Scientist: We have a nanobody designed against the ribonuclease VapC.

The target sequence is: MSVLFVLDASVTLAWCFEDEANAHALDILERLEEGEAVAPALWVLEVGNALLGAERRGRLTQAESTYFLELLRRLPIRIEETPHPRSWGEILSLARNHRLSTYGATYLDLAMRLGVPLATLDDALREAAVQCRVATL

The starting design is: EVQLVESGGGVVQPGGSLRLSCAASGFTIGRRFMYWYRQAAGIERELIASIVLSFEFPYVDSVKGRFTISRDNSENTMYLQMNSLRAEDTGLYYCAASKTFVPGSGAYWGQGTLVTVSS

Predicted complex (target, then binder):
Amino acid sequence: MSVLFVLDASVTLAWCFEDEANAHALDILERLEEGEAVAPALWVLEVGNALLGAERRGRLTQAESTYFLELLRRLPIRIEETPHPRSWGEILSLARNHRLSTYGATYLDLAMRLGVPLATLDDALREAAVQCRVATL
Amino acid sequence: EVQLVESGGGVVQPGGSLRLSCAASGFTIGRRFMYWYRQAAGIERELIASIVLSFEFPYVDSVKGRFTISRDNSENTMYLQMNSLRAEDTGLYYCAASKTFVPGSGAYWGQGTLVTVSS
């Protein structure tokens, strides 16, 4: 199965919450009907933290969070580990150079290494991707 | 006006089958997250199944293997096929439509159709 793009958490959250929703995020979801996305292990933690925050604010129940995670588990999203030396090496340098958090830089680094587009709704990350000649979705 | 209208509920004996329909008007179901919920008396509403695009989504364990969600985009209608019905499946069944995985304040809800499973 071919890797189509790197999936940023911002897109995933737009699938989840109505105040984040947009037609572009749904178009990205539709692309998964024909291939797979890759996300760094960080994506798992970012999604989990966002769901936990939403539960605490009363936006959804624990049962709804559990169901949403089961939906995500059914999508063709492959998780790639980020080696520790790379996190403090190349990724930290990329973050400094493009004024990103290391979280954002992790996604961009992965897209560069795999030679695939980056799917993101984050303007700073999109701008950084353009500077690095990484196509964006 | 956006509406979701459920139908197909009724009284059935244990082991029987029912097919529920959720007819949508005022929007196209093909680009919505569509859900079936059920609510037994005195209990909170329970999400039981959903469908969006071509993706297969899990059912809650209590209905897995017995219920099947489907849709017909040409009829703008979602279905729930319920087989091997049990007394604990008794309740009010609702459909919902949302732009997101988690139905929020902008989601549309039907009025519900009653399913009673009794001997």

How does it sit?

Colleague: CDR1 pairs R31 with target D27 and E30. CDR2 lies across target helices bearing L29, E33, Y67 and L71, while CDR3 hydrogen-bonds to target W15, C16 and E18. Numbering is sequential along each chain, not by an antibody scheme. Nothing is measured in a lab: the structures are predicted, and each effect is judged by a computed score. Each mutant builds on the template, the best design so far. Mutated residues are always the binder's, and their contact partners the target's.

Scientist: What does S54R/F57L do? S54 hydrogen-bonds to E33, and F57 rests against L71.

Colleague: It is predicted to be tolerated, and the template stays. R54 forms a salt bridge with E33, and L57 touches Y67 and L71. Small packing losses elsewhere may offset these gains.

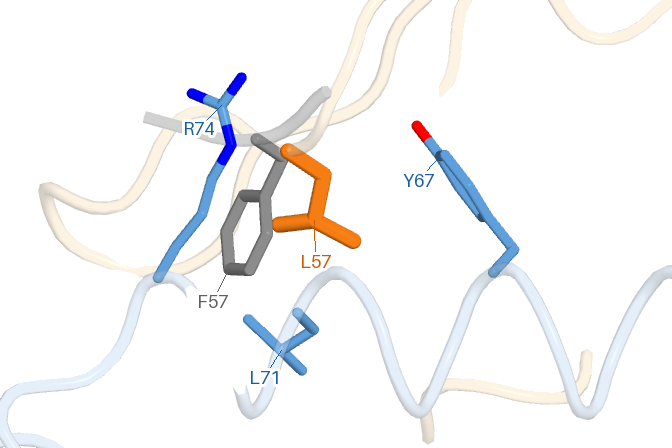
F57L near target Y67, L71 and R74, with the old side chain gray, the new one orange and target residues blue. Each close-up shows one of several predicted models, with close polar atoms joined by dashes; a bond that most other predictions lack is treated as absent in the text.

Scientist: And S50H/T100I/V102L? S50 hydrogen-bonds to Y67, T100 covers W15 through E18 plus A21, and V102 touches L60 and bonds backbone to backbone with C16.

Colleague: The modelled interface is about as good as before. H50 still bonds to Y67, and I100 keeps most of threonine's contacts. L102 trades C16 and L60 for E64 and Y67, perhaps an even exchange.

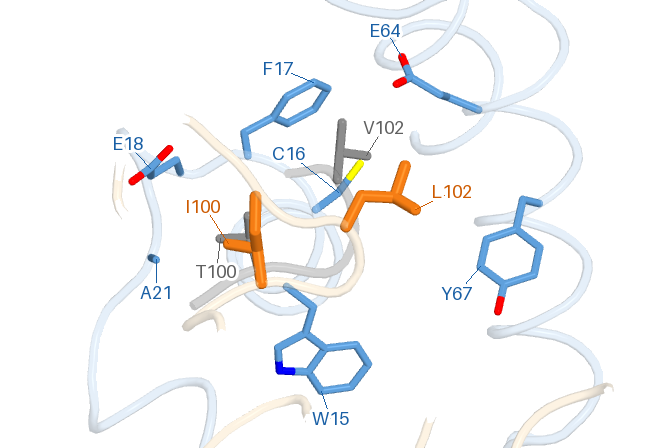
T100I/V102L near target W15, C16, E18, E64 and Y67.

Scientist: What about F55W/G104L? F55 lies against L32, E33, L75 and P76, while G104 grazes E18.

Colleague: The predicted effect is neutral. W55 adds L29, but L104 only brushes E64, and binder G106 loses its bond to E18. The extra bulk seems to buy little.

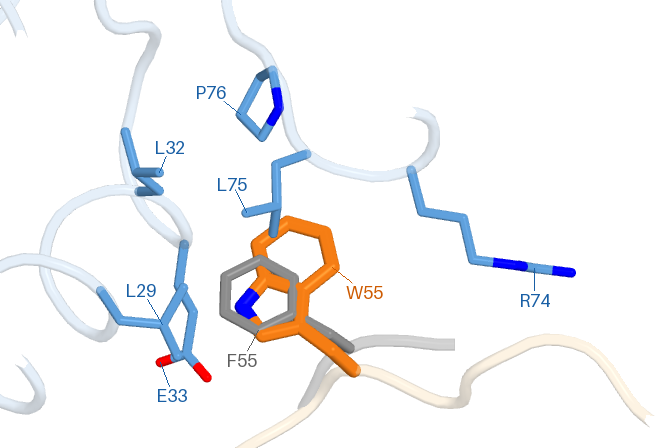
F55W among target L29, L32, E33, L75 and P76.

Scientist: S50W/L53K changes the serine bonded to Y67 and the leucine lying on L29 and E30.

Colleague: The modelled interaction gets weaker. K53 gains a salt bridge with E30 but leaves L29, and W50 touches Y67 without hydrogen bonds. An exposed charge pair probably cannot repay those losses.

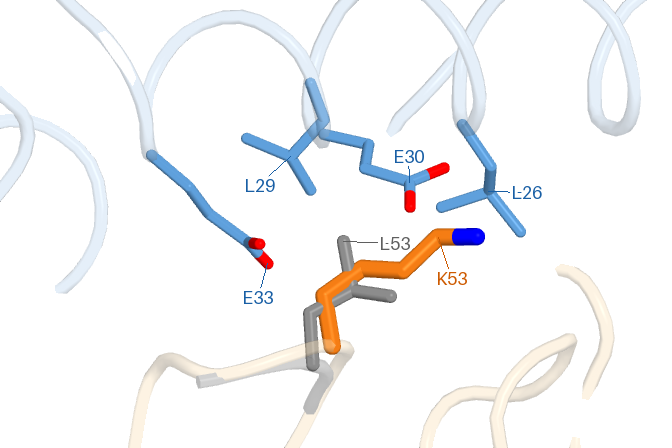
L53K beside target L26, L29, E30 and E33.

Scientist: How does F57Y/F101Y fare? F57 touches L71, while F101 bonds to the W15 backbone and contacts W15, C16, F68 and L71.

Colleague: It is level with the template by the score. Y57 adds R74, and Y101 bonds to the Y67 backbone, but binder S50 loses Y67. The hydroxyls appear merely to redistribute contacts.

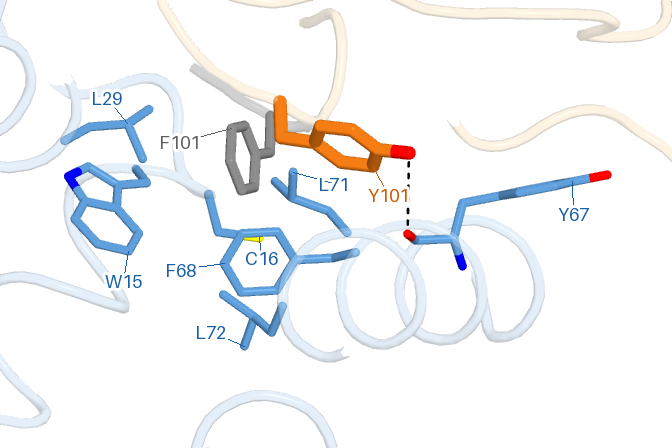
F101Y among target W15, Y67, F68 and L71.

Scientist: What of S50T/F57D/V102L? S50 contacts Y67, F57 contacts L71, and V102 holds C16 and L60.

Colleague: It is predicted to be damaging. D57 leaves L71 for a salt bridge with R74, T50 keeps only a hydrogen bond to Y67, and L102 loses the C16 backbone bond. V102L appears in a tolerated mutant, so reduced CDR2 packing is the likelier cause.

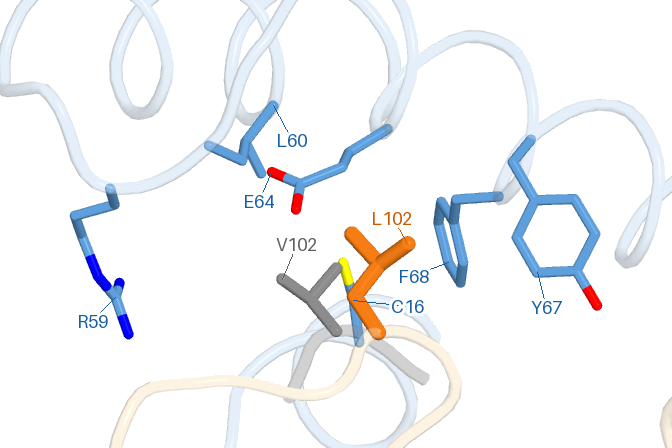
V102L near target C16, L60 and E64.

Scientist: Consider P58Y/T100G/F101R. P58 meets Y67, E70, L71 and R74, T100 covers the stretch around C16, and F101 sits between W15 and F68.

Colleague: The modelled interface deteriorates, and the binder shifts. Y58 keeps only R74, G100 makes little contact, and R101 bonds to the R59 backbone instead. A charged side chain probably suits that hydrophobic site poorly.

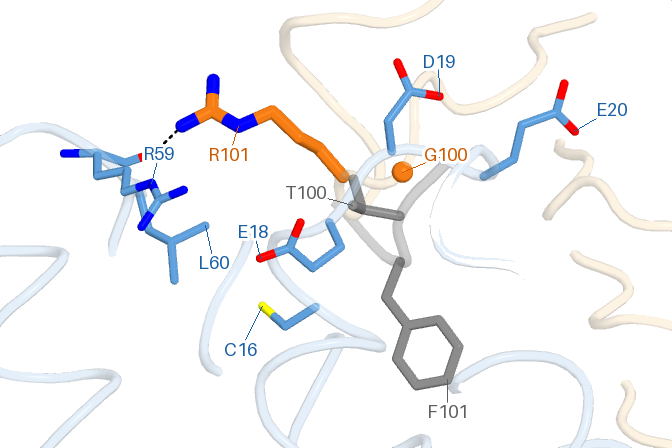
T100G/F101R near target C16, E18 and R59, with the old binder laid onto the new pose.

Scientist: And T100G/F101A, replacing that same threonine by C16 and phenylalanine between W15 and F68?

Colleague: The modelled interaction gets stronger, and this becomes the template. G100 hardly touches the target, but A101 bonds backbone to backbone with both W15 and C16 while contacting F68. Binder G104 and A107 gain backbone bonds to E18 as S105 loses its own. Smaller residues may let the main chain settle more favorably.

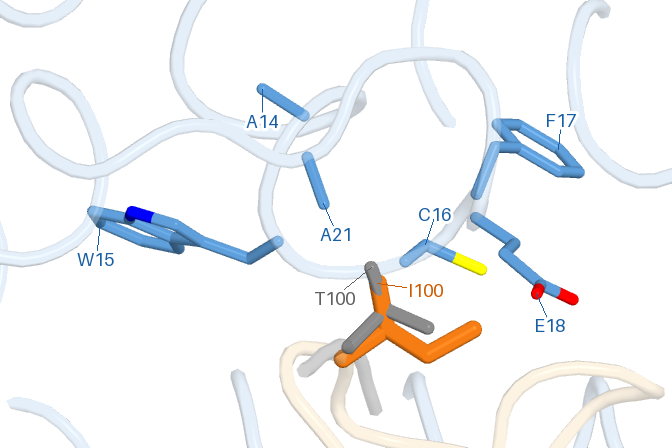
T100I near target W15, C16, F17 and E18.

Scientist: Before building on that, take the comparison that precedes it in the series: S54H/F55H/T100I, made on the starting design. There S54 bonds to E33, F55 covers L32, E33, L75 and P76, and T100 spans W15 to E18 plus A21.

Colleague: That mutant is inferior to the starting design by the score. H54 loses the side-chain bond to E33, H55 gives up L32 and P76, and I100 leaves W15 and A21. Binder V102 also loses C16. T100I appears in a tolerated mutant, so the histidines are the likelier cause. T100G/F101A is what carries forward.

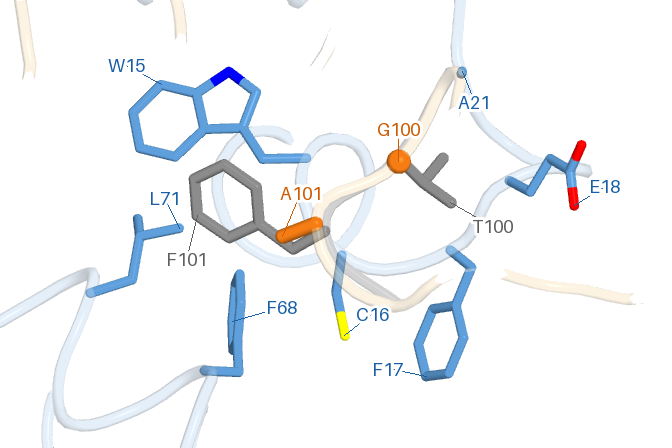
T100G/F101A near target W15, C16, E18 and F68.

Scientist: On that template, what does E56L/P58Y do? E56 skims R74, and P58 rests on Y67 and E70.

Colleague: It is predicted to be advantageous, and both mutations are kept. L56 reaches L71 and L75, while Y58 retains proline's partners. Covering target leucines with a nonpolar side chain plausibly helps, though neither mutation is isolated.

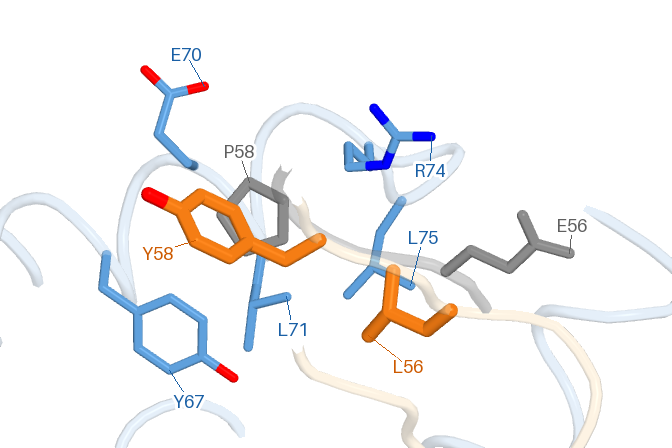
E56L/P58Y beside target Y67, E70, L71, R74 and L75.

Scientist: How about F33T/L56Y/V102H? F33 lightly contacts W15, L26 and L29, L56 covers L71 and L75, and V102 bonds to C16 and touches L60 and E64.

Colleague: The predicted effect is strongly negative. The binder can no longer be placed reliably, so there are no trustworthy contacts to explain why.

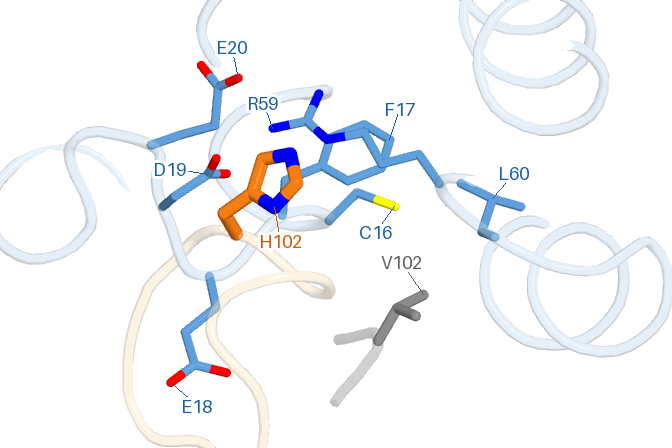
V102H near target C16, E18 and L60, with the mutant laid onto the earlier design's pose.

Scientist: What happens with V52Y/V102I/G106H? V52 just reaches L29, V102 holds C16, L60 and E64, and G106 grazes E18.

Colleague: The modelled interface improves, giving a new template. Y52 lies across L26, L29 and E30 and hydrogen-bonds to E30, taking over some packing from binder R31 and L53. I102 keeps valine's contacts and adds Y67, while H106 rests on E18 and bonds to it through the backbone. Together they seem to fill underused space.

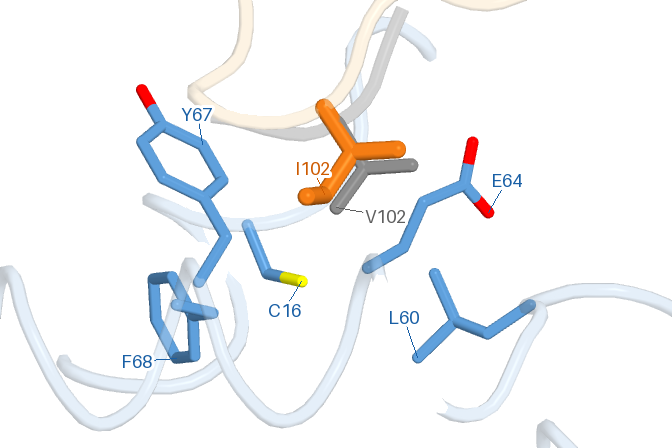
V102I among target C16, L60, E64 and Y67.

Scientist: And Y58R/I102P/H106N? Y58 touches Y67 and E70, I102 bonds to C16 beside L60, E64 and Y67, and H106 holds E18.

Colleague: This weakens the modelled interaction, although R58 gains a salt bridge with E70 and N106 an extra bond to E18. P102 loses L60 and lacks the amide hydrogen to donate to C16, which may contribute. Binder A107 also releases E18.

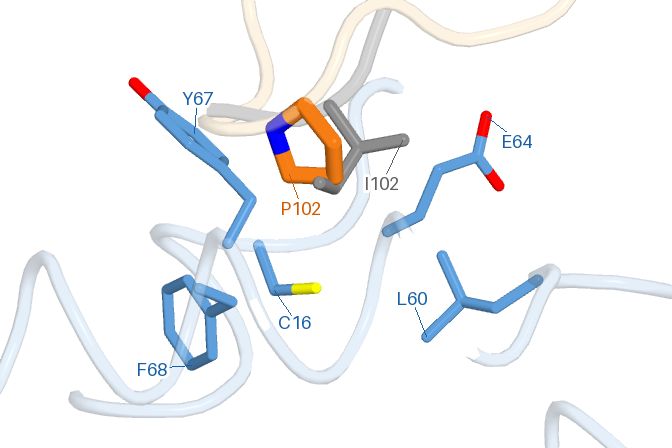
I102P near target C16, L60, E64 and Y67.

Scientist: Take L53N/A101F/A107K. L53 touches E30, A101 bonds to W15 and C16 beside F68, and A107 bonds to E18.

Colleague: By the score, it is inferior. N53 bonds to E33, and K107 scarcely reaches E18. F101 gains hydrophobic contacts but drops the C16 backbone bond. That fits a preference for a small residue there, though the other mutations may share the blame.

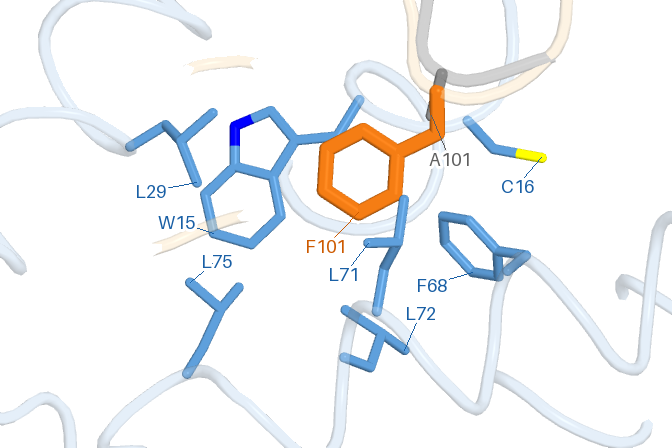
A101F among target W15, C16, L29, F68 and L71.

Scientist: What about A101L/I102W? Both old residues bond to the C16 backbone, and A101 also bonds to W15.

Colleague: The modelled interface deteriorates sharply. L101 touches W15, and W102 meets E64, Y67 and F68, but those backbone bonds vanish, as do the ones from binder S105 and H106 to E18. The combined bulk probably pries the loop away.

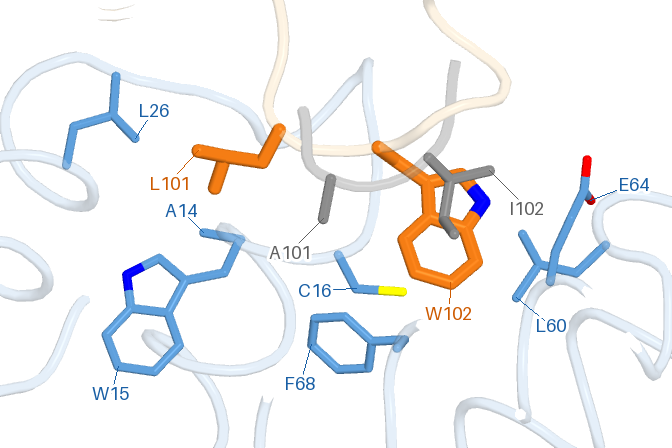
A101L/I102W near target W15, C16, E64 and F68.

Scientist: How does F55Y/K99N do? F55 lies on L29, E30 and E33, while K99 only brushes E18, A21 and L26.

Colleague: Its predicted effect is negative. N99 stays peripheral, while Y55 bonds to the L29 backbone and contacts L32, E33 and L75. Binder Y52 loses its bond to E30, but with gains elsewhere, the contacts give no clear explanation.

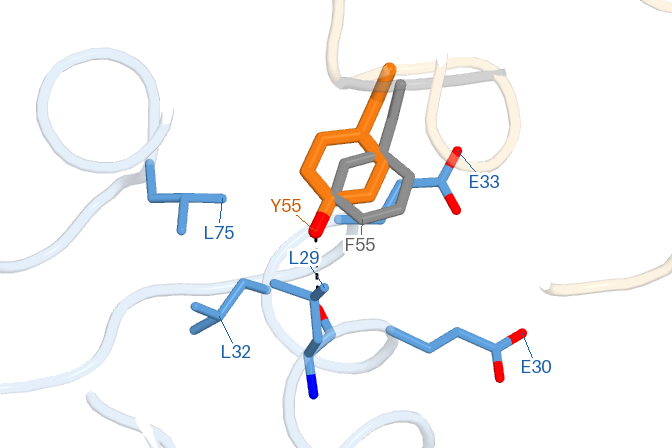
F55Y among target L29, E30, L32, E33 and L75.

Scientist: And R31W/S98N? R31 forms salt bridges with D27 and E30 and bonds to the A23 backbone, while S98 skims E18.

Colleague: It is predicted to be severely damaging, and no dependable placement emerges. Removing a positive charge from that acidic patch is the likely cause, though S98N cannot be excluded.

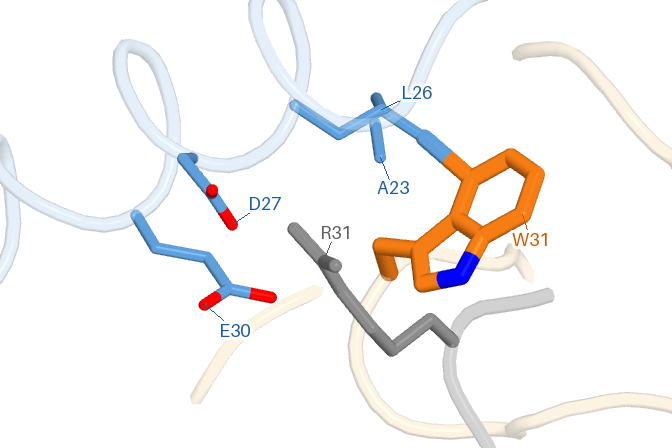
R31W beside target A23, L26, D27 and E30.

Scientist: What does S50T/Y52H do? S50 bonds to Y67, and Y52 spans L26, L29 and E30.

Colleague: The modelled interaction becomes weaker. T50 keeps serine's contacts, but H52 turns to Y67 and L71, and binder I102 loses L60. Giving up tyrosine's hold on the helix around target L29 may be the cost.

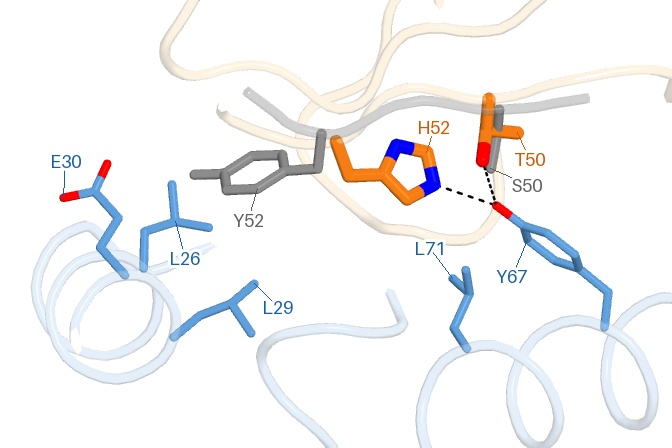
S50T/Y52H near target L26, L29, E30, Y67 and L71.

Scientist: Which design is best overall?

Colleague: The one carrying V52Y/E56L/P58Y/T100G/F101A/V102I/G106H. It is far superior to the start by the score, and its interface is confidently predicted.

Its sequence is: EVQLVESGGGVVQPGGSLRLSCAASGFTIGRRFMYWYRQAAGIERELIASIYLSFLFYYVDSVKGRFTISRDNSENTMYLQMNSLRAEDTGLYYCAASKGAIPGSHAYWGQGTLVTVSS

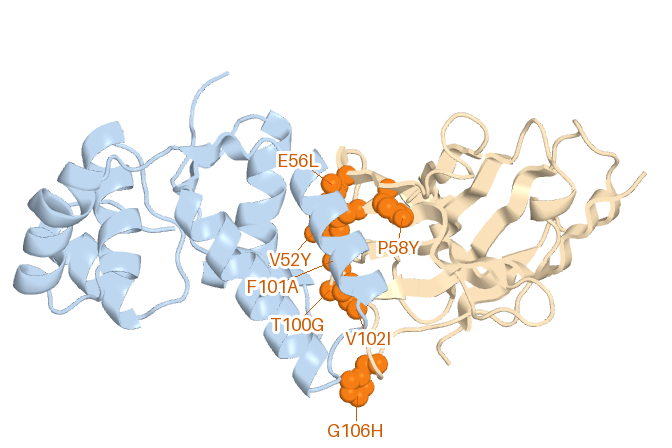
The whole final complex, with the target pale blue, the binder pale orange and side chains that differ from the start as orange spheres.

Scientist: So what does this target want from a binder?

Colleague: The mutations come in groups, so individual roles are inferred. In CDR3, the predictions favor small G100 and A101 followed by a branched valine or isoleucine at 102, letting the backbone pair with target W15 and C16. The backbone of binder 105 to 107 then holds target E18.

Elsewhere they favor R31 facing target D27 and E30, aromatic Y52 and F55 along that same helix, nonpolar L56 on target L71 and L75, and S50 and Y58 against target Y67. They disfavor removing the charge at binder 31, adding one at 101, crowding 101 and 102 together, and trading CDR2's hydrophobic packing for salt bridges.